# Fitting a nanobody to a probable Fe(2+)-trafficking protein

This site on the probable Fe(2+)-trafficking protein poses a mixed chemical problem. Its loops display phenylalanine, proline and leucine, while its helices add more nonpolar side chains and an arginine, so a binder meets grease and positive charge on the same surface. All structures and outcomes here are computed predictions, untested by experiment.

Target sequence: MSRTVNCIKLGREAEGLDFPPLPGELGKRVYESVSKEAWQGWLRYQTMLINENRLSLADARARQYLASQLDAYFFGQGADAPAGYTPPQN

Starting nanobody: EVQLVESGGGLVQPGGSLRLSCAASGFTFSKHWMSWVRQAPGKGLEWVATIYLDPDDKDYVDSVKGRFTISRDNAKKSLYLQMNSLRAEDTAVYYCAKMPGTDDTSQSRGQGTLVTVSS

The two are predicted to dock like this:
């Protein structure tokens, strides 16, 4: 049975994720406030970031970069100052 | 097509130990982060632990640090959770969770295995 969330990206109630998609507090925020529909939009955007920047998910710095982009995508940099990361250039 | 099958749950006394296993198929196991999540009776899902592509790269929720160890065996396509010093609050259904990867962006979890910690 699916659950509903008040999706911050869509601005309405929609079907939520089955479980937190990331570890830690960021994953909890996404689980509580982002719908499956909005998450699919992020996944397409993430694929673009990975391909454009030639990122590896085995690299912790790439994971930190993607987490910061996810945070900005859904929450608009929330409580955070600019991260100090520049996306890797080719 | 993706299948995740958890096992190893059971009834155990406080202070006891259990080792959970998860057999994975239908995806490239070694390319995905893997997690354990749990659901206590009447509660929502709680993230417990994640293991990344490097097996030494792991994170845990604070309440289980020092007691639980997540591990993986990519050759056997298996995920494990060693649970020591179990407490009543660890009682839950434990799920093995496939996290998004580069070749498959979907999430999946199994049907779960019940761990009951009671005297």
């Amino acid at each position: 049975m699916s659950r509903t969330v008040n999706c911050i990206k869509l601005g309405r109630e929609a079907e939520g994720l089955d479980f937190p998609p990331l570890p830690g507090e960021l994953g909890k925020r996404v689980y509580e406030s982002v719908s499956k529909e909005a998450w699919q939009g992020w996944l397409r955007y993430q694929t673009m970031l990975i391909n454009e920047n030639r990122l590896s998910l085995a690299d912790a710095r790439a994971r930190q970069y993607l987490a910061s982009q996810l945070d900005a995508y859904f929450f608009g940099q929330g409580a955070d100052a600019p991260a100090g990361y520049t996306p890797p250039q080719n | 097509e993706v299948q995740l099958v958890e096992s190893g749950g059971g009834l155990v006394q406080p202070g006891g130990s259990l080792r959970l296993s998860c057999a994975a198929s239908g995806f490239t196991f070694s390319k995905h982060w893997m997690s354990w999540v749990r659901q206590a009776p009447g509660k929502g899902l709680e993230w417990v632990a994640t293991i990344y592509l490097d097996p030494d790269d792991k994170d845990y929720v604070d309440s289980v640090k020092g007691r639980f160890t997540i591990s993986r065996d990519n050759a056997k396509k298996s995920l494990y959770l060693q649970m020591n010093s179990l407490r009543a609050e660890d009682t839950a259904v434990y799920y093995c969770a496939k996290m998004p990867g580069t070749d498959d962006t979907s999430q999946s979890r199994g049907q779960g295995t019940l761990v009951t910690v009671s005297s």

Numbering is sequential along each chain and follows no antibody scheme. Each variant is built from and compared with the current lead, initially the starting nanobody, whose variable loops are CDR1, CDR2 and CDR3.

## Around target R63 and F19

Problem: The binder changes Y to E at position 52 in CDR2 and S to V at position 108 in CDR3. Y52 rests against target R63, and S108 grazes target F19. Is predicted binding lower or higher afterward?

Solution: Lower. The variant has no reliable modelled placement. Glutamate could pair with arginine in principle, but may be a poor substitute for a ring lying against it. The valine could also be responsible.

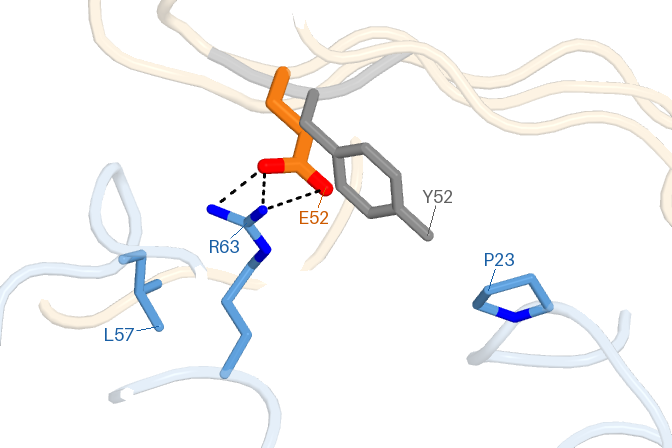
Y to E at position 52 is shown near target P23, L57 and R63, with the old side chain gray, the new one orange and target residues blue. These views use one predicted model apiece and draw its polar contacts as dashes; only those that persist from model to model count as bonds in the text.

Problem: CDR3 changes T to I at position 102 and Q to G at position 107. T102 contacts target L57; Q107 meets target L17 and F19, hydrogen bonding to the latter's backbone. Which tag fits the prediction: better, worse or tie?

Solution: Tie, so the lead stays. I102 only brushes target T47 and G107 only brushes F19, but binder P100 now settles against F19, perhaps offsetting the losses.

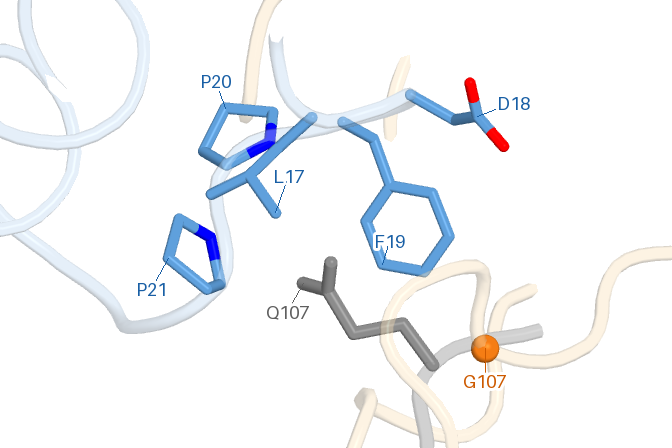
Q to G at position 107 appears beside target L17, F19 and P21.

Problem: The binder changes Y to L at position 52, against target R63, and K to Q at position 98, a CDR3 residue skimming target F19. If these were the only differences, would predicted binding remain the same?

Solution: No, it would decrease. No dependable arrangement emerges. Leucine may lack the flat face that suits arginine, though the lost lysine could matter too.

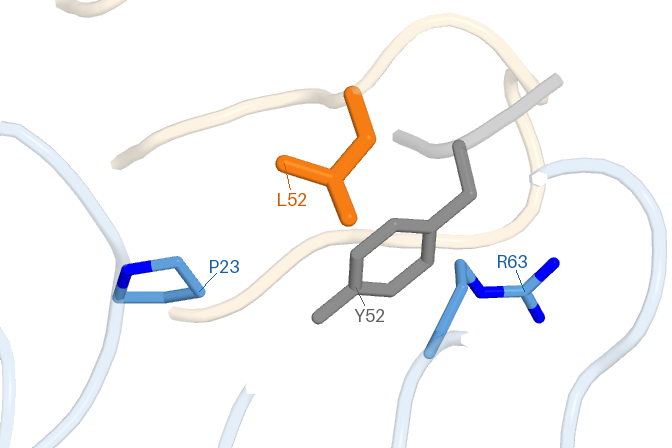
Y to L at position 52 appears with target P23 and R63.

Problem: The binder changes W to E at position 33 in CDR1 and T to E at position 102. W33 leans on target R63, and T102 on target L57. Is predicted binding lower or higher?

Solution: Neither; essentially the same, and the mutations are not kept. Neither glutamate holds a steady contact, while binder V37 gains one with target F19, which may compensate.

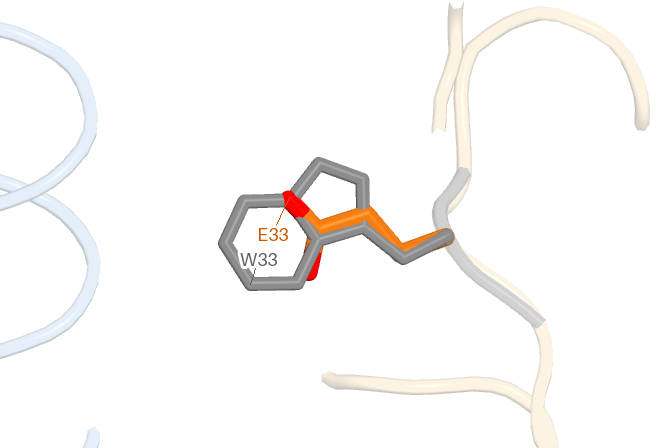
W to E at position 33 is shown with the old binder overlaid on the new pose and no target residue near enough to draw.

## CDR3 and its neighbors along the target loops

Problem: CDR3 changes Q to M at position 107 and S to K at position 108. Q107 touches target L17 and F19 and bonds to the F19 backbone; S108 hardly reaches F19. Tag the prediction: better, worse or tie?

Solution: Better, and this variant becomes the current lead. M107 lies against target F19, P21 and the helix residue W39, while K108 remains marginal. A flexible nonpolar chain plausibly gains more from this cluster than the hydrogen bond supplied, although the two mutations are not tested separately.

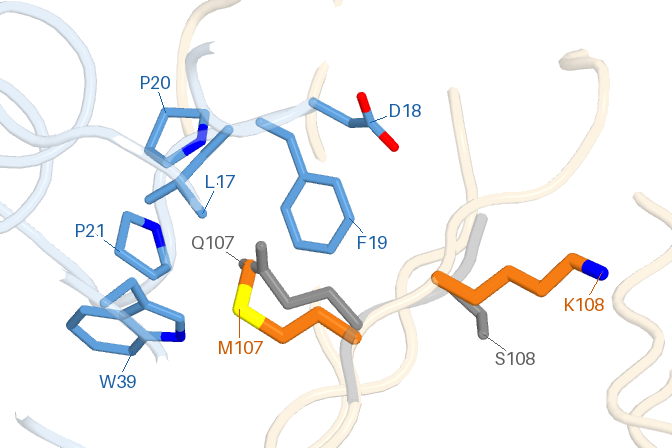
Q to M at position 107 and S to K at position 108 appear with target L17, F19, P21 and W39.

Problem: The binder changes L to V at position 53 in CDR2 and M to V at position 107. L53 covers target L57 and A58; M107 spans target F19, P21 and W39. With only these differences, would predicted binding remain the same?

Solution: No, it would decrease. V53 makes no lasting contact and V107 keeps only F19, which binder V37 also meets. Valine seems too short at one or both positions.

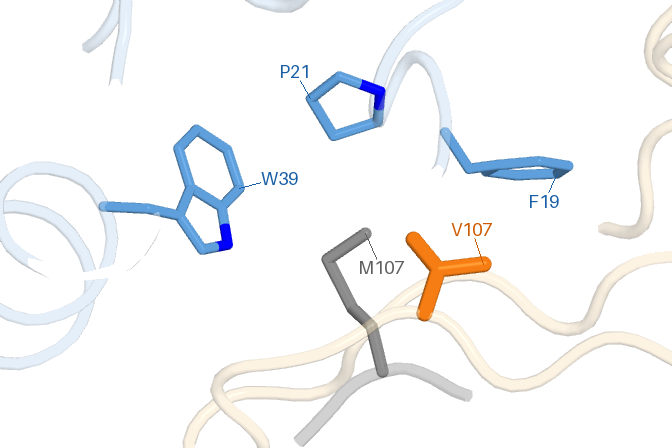
M to V at position 107 is drawn with target F19, P21 and W39.

Problem: The binder changes W to E at position 33, beside target R63, and M to F at position 107, against target F19, P21 and W39. Is predicted binding lower or higher?

Solution: Much lower, with no trustworthy placement. Glutamate at 33 was part of an earlier tie, so suspicion falls on the rigid phenylalanine, but that comparison involves a different lead and partner mutation.

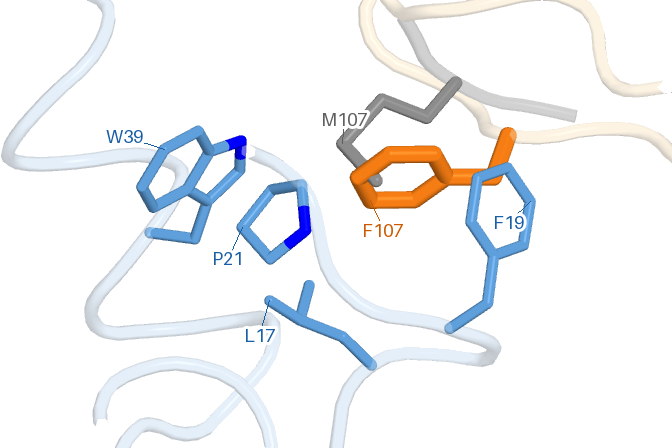
M to F at position 107 is drawn with target L17, F19, P21 and W39.

Problem: The binder changes L to G at position 53, against target L57 and A58, and K to E at position 98, at the edge of target F19. Is the predicted tag better, worse or tie?

Solution: Worse. G53 has no stable contact, and E98 still just grazes F19. Lost nonpolar packing is a likely cost, though the charge reversal may contribute.

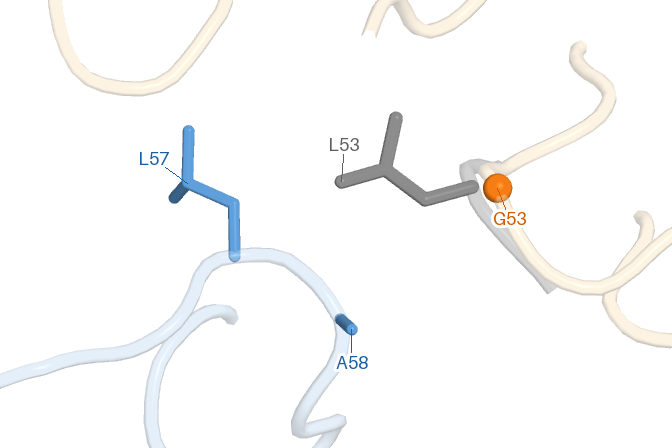
L to G at position 53 appears beside target L57 and A58.

Problem: CDR3 changes P to G at position 100 and K back to S at position 108. The old residues lightly touch target L43 and F19, respectively. If nothing else differed, would predicted binding remain the same?

Solution: No, it would decrease. The binder's placement becomes uncertain, and such faint original contacts do not explain why. Replacing rigid proline with glycine may loosen the loop.

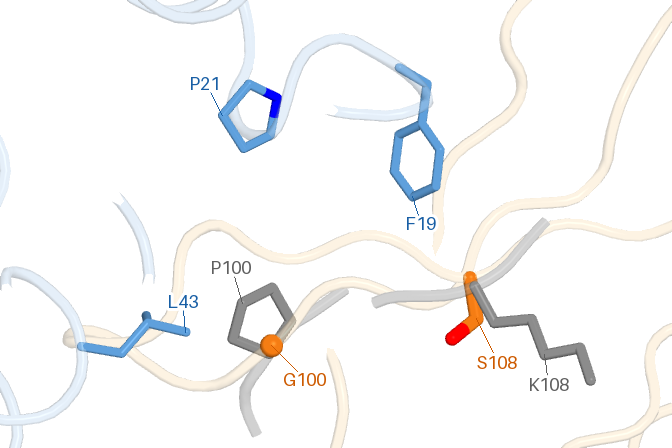
P to G at position 100 and K to S at position 108 are overlaid on the earlier pose, near target F19, P21 and L43.

## The target's R63 helix and surrounding nonpolar patches

Problem: The binder changes Y to W at position 52, against target R63, and M to D at position 99, where CDR3 covers target F19 and P21. Is predicted binding lower or higher?

Solution: Lower. New contacts cannot be assigned reliably. Burying aspartate against nonpolar rings is probably costly, and tryptophan may be too bulky for its spot.

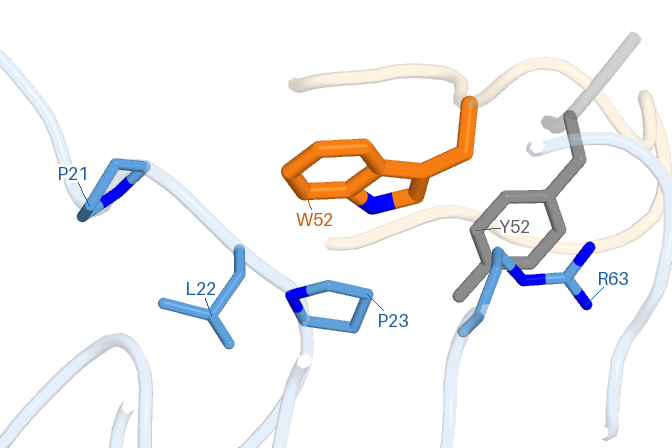
Y to W at position 52 appears with target P21, L22, P23 and R63.

Problem: The binder changes W to F at position 33 and Y to Q at position 52. Both original rings press against target R63. Tag the prediction: better, worse or tie?

Solution: Worse, by a wide margin, and no convincing complex forms. One ring shrinks and the other disappears, which may leave the arginine poorly supported; their shares cannot be separated.

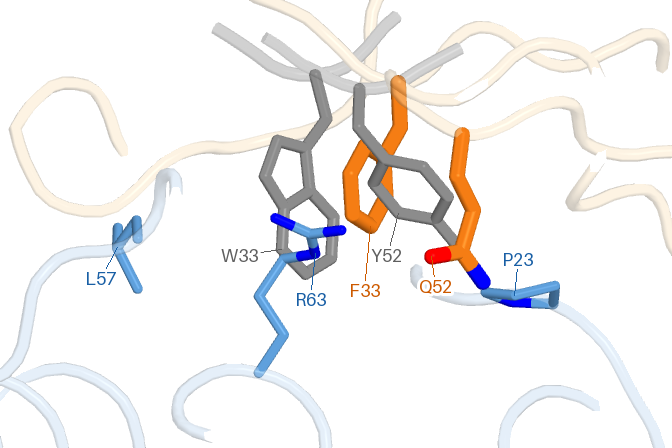
Y to Q at position 52 and W to F at position 33 appear with target P23, L57 and R63.

Problem: The binder changes W to Y at position 33 and D to N at position 57 in CDR2. W33 touches target R63, and binder D57 forms a salt bridge with it. With only these differences, would predicted binding remain the same?

Solution: No, it would decrease. The modelled arrangement is unreliable. Asparagine resembles aspartate in shape but lacks its charge, so losing the salt bridge is a reasonable, unproven explanation.

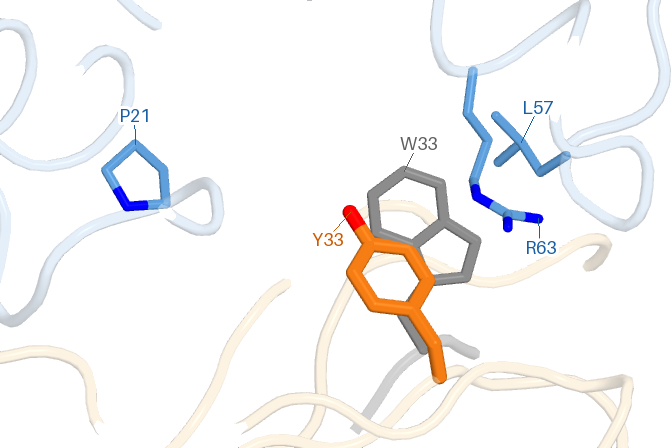
W to Y at position 33 is drawn with target P21, L57 and R63.

Problem: The binder changes Y to R at position 52, against target R63, and T to F at position 102, against target L57. Is predicted binding lower or higher?

Solution: Much lower, without a clear docking position. The new arginine may repel R63, and phenylalanine may crowd the target's L57 loop.

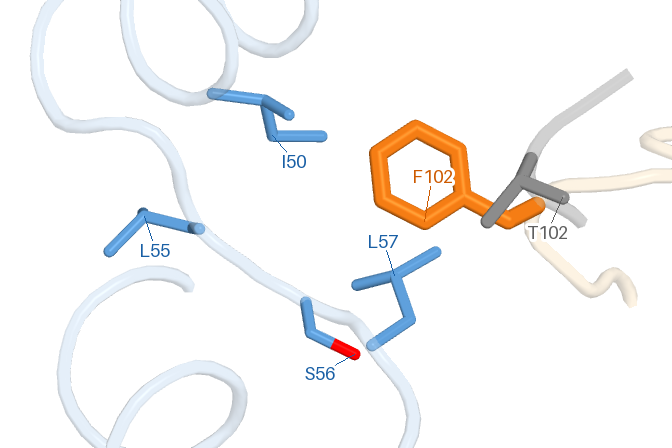
T to F at position 102 appears with target I50, L55, S56 and L57.

Problem: The binder changes D to Y at position 57 and T to S at position 105 in CDR3. D57 pairs with the charge of target R63; T105 skims target L43. Which predicted tag applies: better, worse or tie?

Solution: Worse. No firm set of contacts emerges. Both variants that remove this aspartate fall behind, suggesting that the salt bridge matters, although each carries a second mutation.

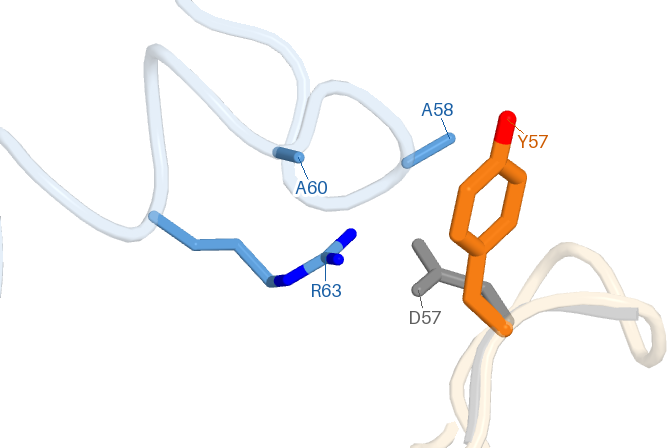
D to Y at position 57 is overlaid on the earlier pose, near target A58, A60 and R63.

Problem: The binder changes Y to F at position 52, against target R63, and M to F at position 107, against target F19, P21 and W39. If these were the only differences, would predicted binding remain the same?

Solution: No, it would decrease. The placement is again doubtful. Phenylalanine at 107 now features in two setbacks, perhaps because it cannot bend like methionine. The missing tyrosine hydroxyl may also count.

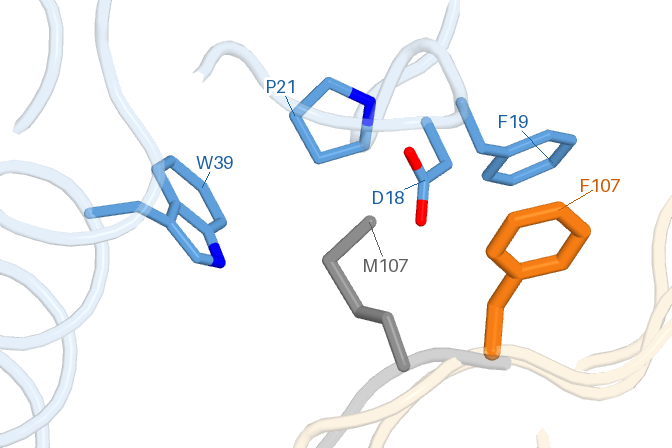
M to F at position 107 appears with target D18, F19, P21 and W39.

Problem: The binder changes W to A at position 33 and T to E at position 102. W33 rests on target R63, and T102 on target L57. Is predicted binding lower or higher?

Solution: Much higher, making this the current lead. A33 has no persistent contact, while E102 lies against target L57 and hydrogen bonds to its backbone. The same glutamate found no steady partner in the earlier tie, alongside E33 and before M107 and K108 arrived, so its value seems to depend on context. A small, neutral residue at 33 may let the loops settle, but neither mutation earns sole credit.

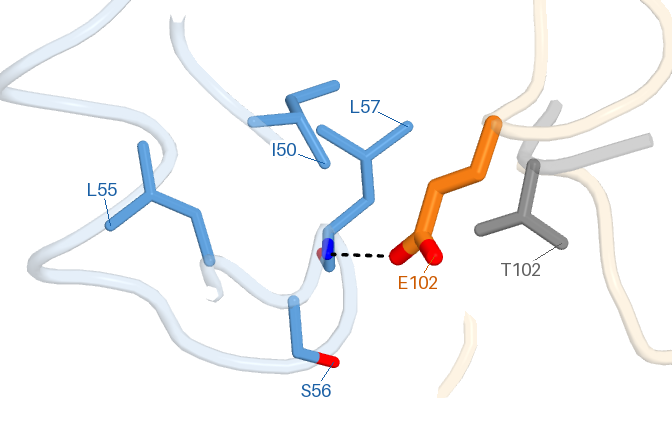
T to E at position 102 appears with target I50, L55, S56 and L57.

## The whole interface

The best design overall carries W to A at position 33, T to E at position 102, Q to M at position 107 and S to K at position 108. It is predicted to bind far better than the start, with moderate confidence in its modelled interface.

Final sequence: EVQLVESGGGLVQPGGSLRLSCAASGFTFSKHAMSWVRQAPGKGLEWVATIYLDPDDKDYVDSVKGRFTISRDNAKKSLYLQMNSLRAEDTAVYYCAKMPGEDDTSMKRGQGTLVTVSS

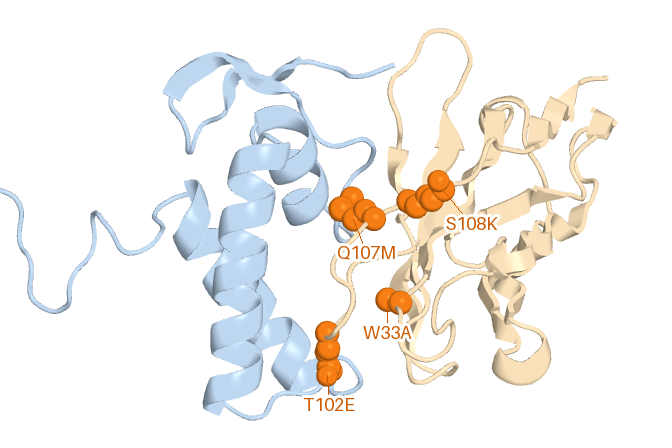
The final complex shows the target in pale blue, the binder in pale orange and side chains that differ from the start as orange spheres.

The predictions favor nonpolar cover for the target loop from F19 to G24. Flexible binder M107 reaches target F19, P21 and nearby W39, and binder M99 meets target P21 and L22. Binder L45, A97 and R109 also contact F19, while binder W47 and T50 cover target P23, though none of these five is varied.

Around target R63, the predictions favor binder Y52 for its ring and binder D57 for its negative charge. On the neighboring target loop, they favor binder L53 reaching A58 and binder E102 accepting a backbone hydrogen bond from L57, in combination with a small alanine at binder position 33.

Because every mutation comes paired with another, the cautions are inferences. In the binder, the predictions argue against replacing Y52, neutralizing D57, shortening L53, putting aspartate at 99 or glycine at 100, and exchanging M107 for short valine or rigid phenylalanine.